# A helical minibinder against a Burkholderiales polyketide cyclase family protein

The target is a polyketide cyclase / dehydrase and lipid transport protein from Burkholderiales, or possibly one domain of it.

Target sequence: MELVKASGIAASTVIAVGPSKATDTVYHIHPTFNKLCIELNPHSQAVEILPALQSELRLHQIESRIYEAGTGGNNCEIWLHYVAYIEWAIPPFTNEYKTYLTTANLTLRNADGKVLSRSSYSLDPVYGMGKWSSMRSKIAPAVTAIVTGFEN

Starting binder: SLYMELKRKVQKVMRLFEKYEAKKDEYRDQQTAKLKQEILDLINEIEVLAAEIIAIINERQAEGDDDPKLPELLDEAIDLQLFLAATRAGLNQ

Modelled complex:
């Protein structure tokens, strides 16, 4: 007997866990899918985004594998491409620099390279403590947006 | 000193904020009443520290301390309160 209740996962993907928001969302109607390939971006400044992307995709029942550019493509019908930027700052009353994600751009493409959806995270200047939020908290709305088309 | 107490409180806020963010990630995976209450407890603890930080800064400024880091930290503490209030509101929907 399955005891897994969908009691909060679908509903809770719309519940704000912080002030992060998706922006600049484009969503084209396409067939549903339950797996995708993530292309490793060697120019991305935040490698920590990869586990966060995979964790958030799993909440949408999407499994993912990470491939170096130009590899793995013969079984990949859906690709996720990402660009992530970090900055460095010294938190108040400390003397050590700490990194934080400022921008993440997410694009889904089919095997032919056609854009299925895209969305973005950008650091919201209104909420300064959002600078120090977890990677998952920052990108969760953008992952929801590229998968569902909804900005929560 | 008051400066050392302020530094200690800010460091504690940063440690608690990391725990709070990690607990929110857990809550996204497993939306239990226990995890929700743990998040609310962390919010309450951080809010108390933010208020104490604000009070210390206001006292230092009233005494004529014009260190430019004080208004910056004050803004950060107020922003933290707004950030936590938004999360509390979302959890109670």
């Amino acid at each position: 007997m399955e005891l897994v209740k969908a009691s909060g996962i679908a509903a809770s993907t719309v519940i704000a866990v912080g002030p992060s928001k998706a922006t600049d969302t484009v969503y084209h109607i396409h067939p549903t899918f339950n797996k995708l390939c993530i292309e490793l971006n060697p120019h991305s400044q935040a490698v920590e985004i990869l586990p966060a992307l995979q964790s958030e995709l799993r909440l949408h029942q999407i499994e993912s594998r990470i491939y170096e550019a130009g590899t793995g493509g013969n079984n990949c019908e859906i690709w996720l491409h990402y660009v992530a930027y970090i900055e460095w700052a010294i938190p108040p009353f400390t003397n050590e620099y700490k990194t934080y994600l400022t921008t993440a751009n997410l694009t889904l493409r089919n095997a032919d390279g056609k854009v299925l959806s895209r969305s973005s995270y950008s650091l919201d200047p209104v909420y300064g403590m959002g600078k120090w939020s977890s990677m998952r908290s920052k990108i969760a709305p953008a992952v929801t947006a590229i998968v569902t088309g909804f900005e929560n | 000193s008051l400066y050392m107490e302020l530094k200690r409180k800010v460091q504690k806020v940063m440690r608690l904020f990391e725990k709070y963010e990690a607990k929110k990630d857990e809550y996204r995976d497993q939306q239990t009443a226990k995890l929700k209450q743990e998040i609310l407890d962390l919010i309450n603890e951080i809010e108390v520290l933010a208020a104490e930080i604000i009070a210390i800064i206001n006292e230092r400024q009233a005494e004529g301390d014009d260190d430019p880091k004080l208004p910056e930290l004050l803004d950060e503490a107020i922003d933290l309160q707004l950030f936590l209030a938004a999360t509390r509101a979302g959890l109670n929907q």

The site combines a nonpolar patch (target P92, F93, M129 and W132), a polar region (target E56, S133, S134, R136 and S137) and a loop (target V14 to P19). Binder helices 1 and 3 face it.

Every structure here is a prediction, and every change in binding is calculated from such structures rather than measured. Each trial mutates the parent sequence, the best design so far, and is compared with it.

## Trial 1: Y3W/R28Y

Y3W/R28Y sends computed binding far down. In the parent's helix 1, Y3 rests against target F93, while R28 forms a salt bridge with target E56 and touches target L59. The variant cannot be placed reliably on the target. Losing the charge pair may be responsible, as may the bulkier ring at position 3. Neither mutation is kept.

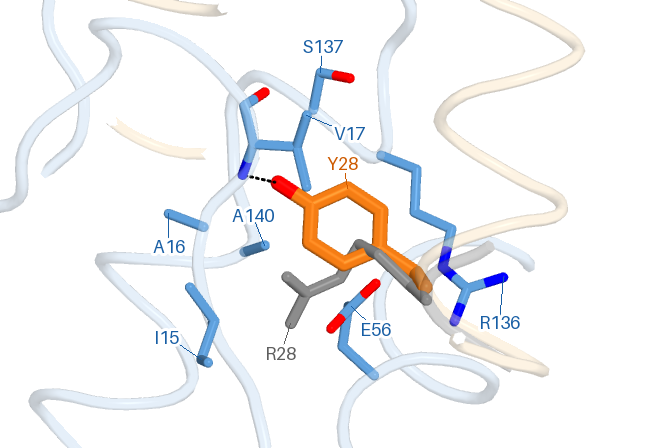
R28Y near target E56 and R136, with the old side chain gray, the new one orange and target residues blue. Throughout, dashed lines are the polar contacts of just the one model drawn; some don't hold up in repeat predictions, and the text doesn't count them.

## Trial 2: E76F

With E76F, computed binding goes up. The glutamate in helix 3 only grazes target M129, whereas phenylalanine lies against both M129 and target P92. Binder A86 also gains contact with target P19. An aromatic ring probably suits this nonpolar patch better than a carboxylate, which is costly to strip of water. E76F enters the parent sequence.

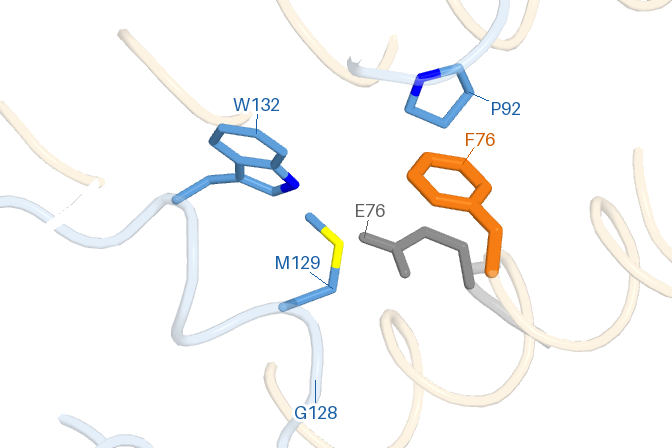
E76F beside target P92, M129 and W132.

## Trial 3: L73I/L82D/F83E

Computed binding holds about level with L73I/L82D/F83E, all in helix 3. Position 73 still meets target F93, but D82 loses the leucine's contact with target Y127. E83 leaves target P19, M129 and G130 and hydrogen-bonds to Y127 instead. Contacts elsewhere also come and go, so gains may offset losses. The parent stands.

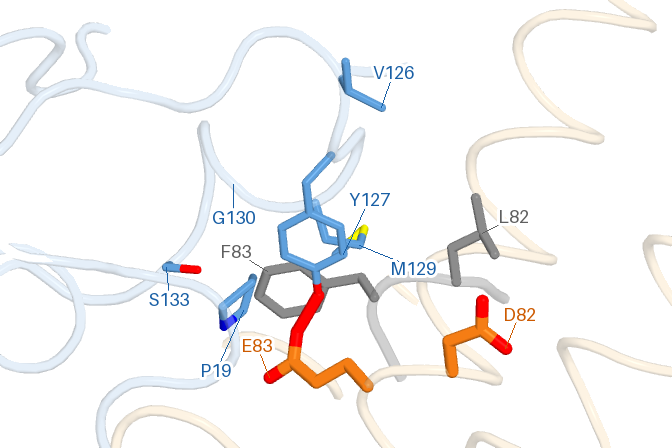
F83E and L82D with target P19, Y127 and M129.

## Trial 4: Y27V/D79H

Y27V/D79H takes computed binding down sharply. In the parent, Y27 of helix 1 leans on target V17, and D79 of helix 3 skims target G128 and M129. No dependable model of the variant complex emerges. Valine may be too short to replace the tyrosine, but the two mutations cannot be separated, and both are dropped.

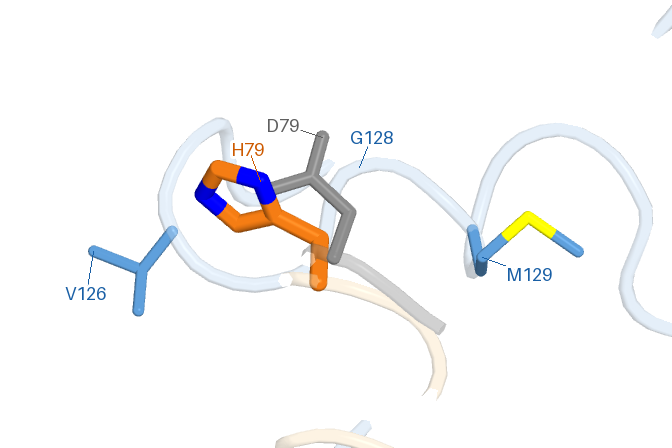
D79H, laid onto the earlier design's pose, near target V126, G128 and M129.

## Trial 5: K7F/D79L/L80F

Computed binding goes down with K7F/D79L/L80F. In helix 1, F7 adds target T94 to the lysine's contact with target F93. In helix 3, position 79 remains marginal and position 80 stays on target M129. Elsewhere some contacts form, but binder V10 loses target P92 and binder K24 loses target V17. The larger rings may shift the fit, though the contacts give no clear cause. The parent is retained.

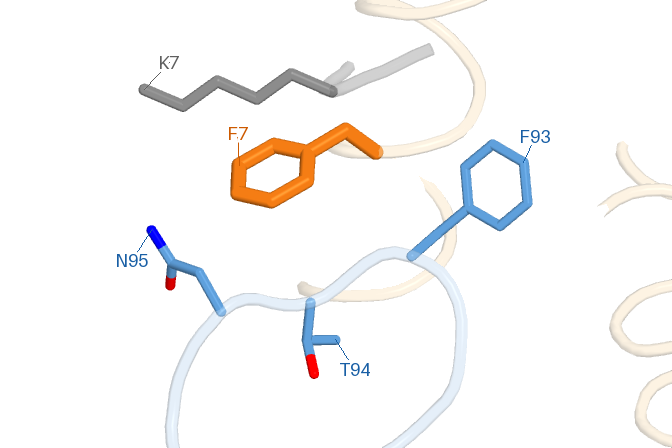
K7F beside target F93, T94 and N95.

## Trial 6: I46L/F83Y

Under I46L/F83Y, computed binding goes up. Position 46, in helix 2, has no lasting target contact before or after. Y83 preserves the phenylalanine's contacts with target P19, M129 and G130 and also reaches target S133, which loses its hydrogen bond to binder E21. A ring with a polar tip plausibly suits this border between nonpolar and polar surface, although I46L could contribute from within the binder. Both are carried forward.

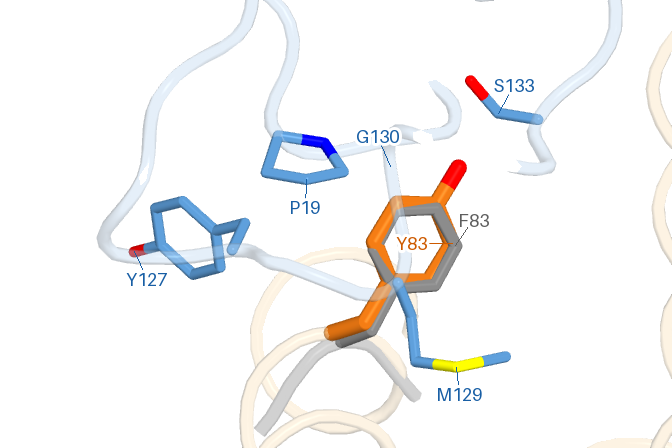
F83Y among target P19, M129, G130 and S133.

## Trial 7: R60M/K69N/G90N

R60M/K69N/G90N leaves computed binding essentially unchanged. Binder positions 60 (helix 2) and 69 (helix 3) stay clear of the target. Near the end of helix 3, G90 scarcely reaches target A16, whereas N90 lies against target A16 and V17 and hydrogen-bonds to the backbone of target G18. These added contacts bring no net gain here, and the set is not adopted.

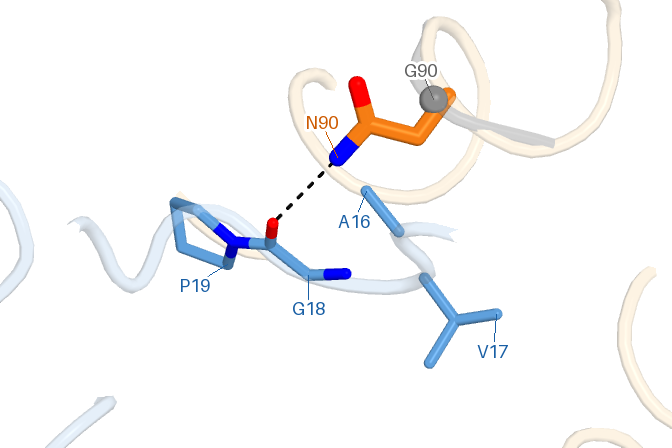
G90N alongside target A16, V17 and G18.

## Trial 8: D79F/L82I/G90M

After D79F/L82I/G90M, computed binding is much the same. Where D79 touches target G128, F79 spreads across target P19, Y127, M129 and G130, and M90 reaches target V17. However, position 82 loses Y127, and binder L80 and Y83 both lose M129. The new ring appears to take over surface its helix 3 neighbours already cover. The parent stays.

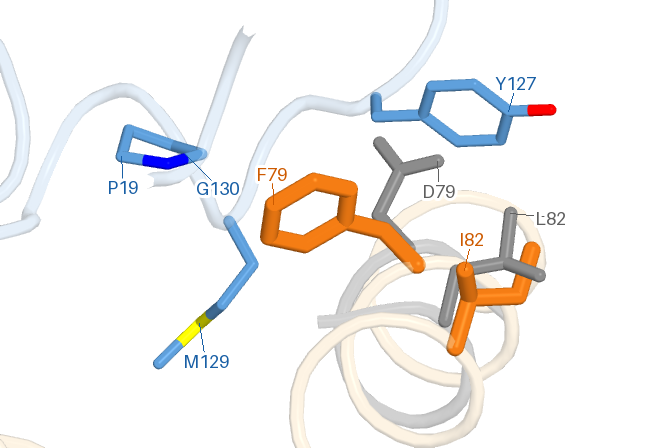
D79F and L82I near target P19, Y127 and M129, with the old binder laid onto the new pose.

## Trial 9: L80I

L80I makes no appreciable difference to computed binding. Either isomer sits against target M129 from helix 3, although binder T87 loses target V17 in the variant. The position seems tolerant of altered branching in an aliphatic side chain. Leucine remains.

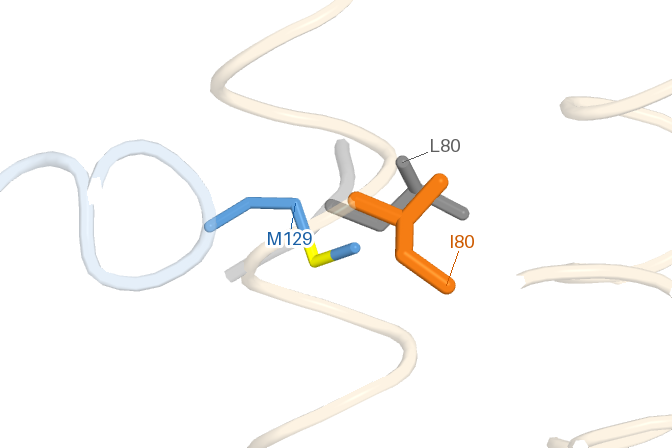
L80I next to target M129.

## Trial 10: E21R/R28E/L73P

Computed binding goes down steeply with E21R/R28E/L73P. In the parent, E21 hydrogen-bonds to target S134 and S137, R28 pairs with target E56, and L73 touches target F93. The variant finds no reliable placement. Each mutation is suspect: R21 could disrupt the serine network, E28 could repel E56, and proline, lacking a backbone NH, could distort helix 3. All are discarded.

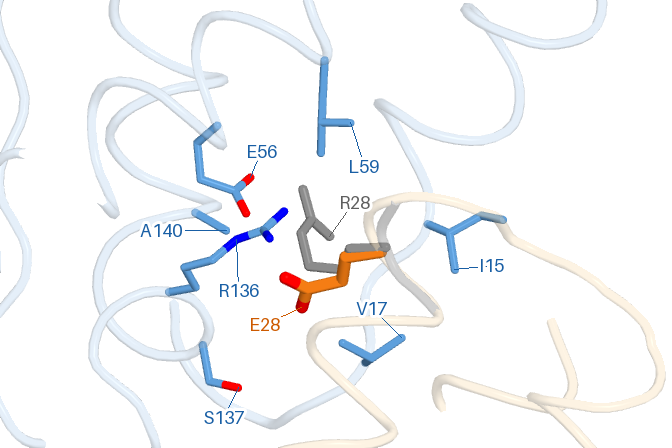
R28E, laid onto the earlier design's pose, near target E56, L59 and R136.

## Trial 11: L73H/D75Q/G90N

L73H/D75Q/G90N, all in helix 3, moves computed binding up. H73 keeps the leucine's contact with target F93, and position 75 stays off the interface. N90 again engages target A16, V17 and the G18 backbone. Since the same asparagine contacts give no net gain in trial 7, they alone do not explain this result. All three mutations join the parent sequence.

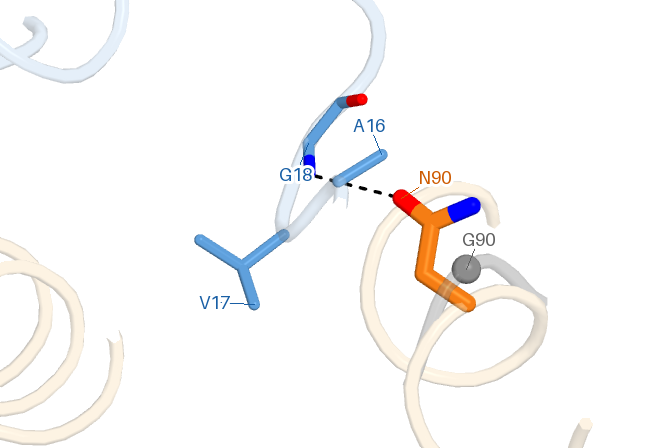
G90N with target A16, V17 and G18.

## Trial 12: K7M/F17L/D79N

With K7M/F17L/D79N, computed binding goes a long way down. F17 in helix 1 spans target M129 and W132, but leucine reaches only M129. M7 loses the lysine's contact with target F93, and N79 merely brushes target G128 and M129, which D79 rests against. Binder Y3, V10 and M14 also lose nonpolar contacts, suggesting that helix 1 loosens from the patch. The parent is kept.

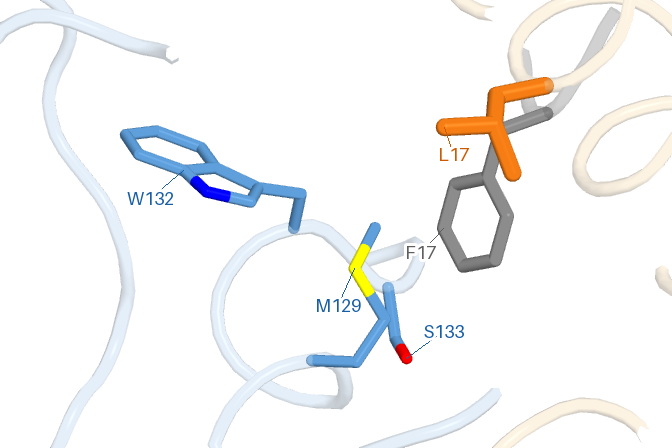
F17L beside target M129, W132 and S133.

## Trial 13: Q30N/A55T

Computed binding stays about even under Q30N/A55T. Neither binder position 30, in a loop, nor 55, in helix 2, contacts the target consistently before or after, which probably accounts for the tolerance. Neither mutation is retained.

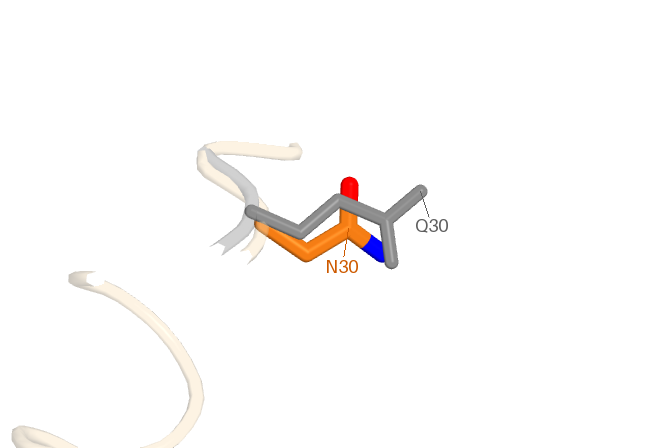
Q30N, with no target residue close enough to draw.

## Trial 14: F17M/D29S

F17M/D29S drives computed binding far down. M17 loses target W132 and hardly reaches target M129. Further along helix 1, S29 replaces a salt bridge to target R136 with a hydrogen bond. Binder Y3, L6 and K7 all lose target F93, although binder F76 gains it. Together with trial 12, this suggests that the F17 ring helps seat helix 1, though neither trial isolates it. The parent is unchanged.

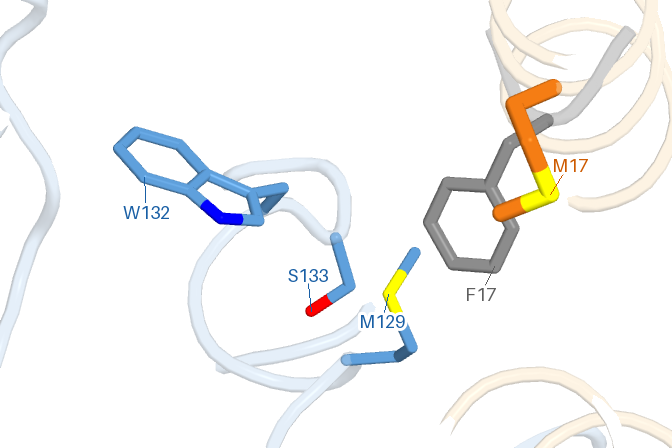
F17M beside target M129, W132 and S133.

## Trial 15: Q30N/A33P

Q30N/A33P has little effect on computed binding. Both binder positions stay off the interface, while binder T87 gains a hydrogen bond to the backbone of target V17. Proline may be tolerated because position 33 lies at the start of helix 2, where a backbone NH is less needed. The variant is not adopted.

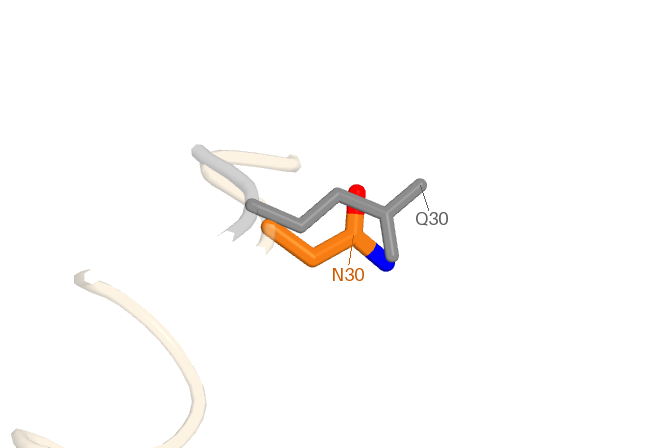
Q30N, with no target residue within drawing range.

## The resulting design

The best design is that of trial 11, carrying I46L/L73H/D75Q/E76F/F83Y/G90N. Its computed binding is far above that of the starting binder, and its interface is predicted with confidence.

Final binder: SLYMELKRKVQKVMRLFEKYEAKKDEYRDQQTAKLKQEILDLINELEVLAAEIIAIINERQAEGDDDPKLPEHLQFAIDLQLYLAATRANLNQ

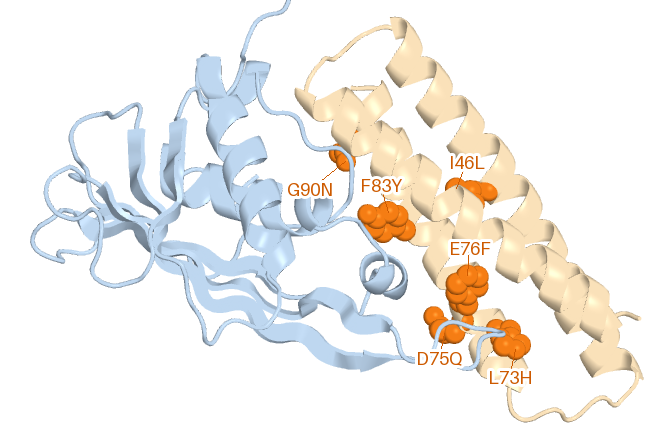
The final complex, with the target pale blue, the binder pale orange and side chains that differ from the start as orange spheres.

## What the target asks of a binder

The predictions favor nonpolar coverage of target P92, F93, M129 and W132. Helix 1 supplies it through Y3, L6, K7, V10, M14 and F17. Helix 3 adds leucine or isoleucine at 80 and phenylalanine at 76, the only gain traced to a single mutation. Binder Y83, reaching target S133, and binder N90, bonding to the target loop, belong to favorable combinations.

At the polar region, the favored designs keep complementary partners: binder E21 and D25 for the target serines, R28 for target E56, and D29 for target R136. Binder Y27 covers target I15 and V17 nearby.

On the evidence of combined mutations, the predictions disfavor removing the rings at binder positions 17 and 27, removing or reversing the charges at 21, 28 and 29, and placing proline at 73. Extra nonpolar bulk at 79 shows no predicted benefit, even where it adds contacts.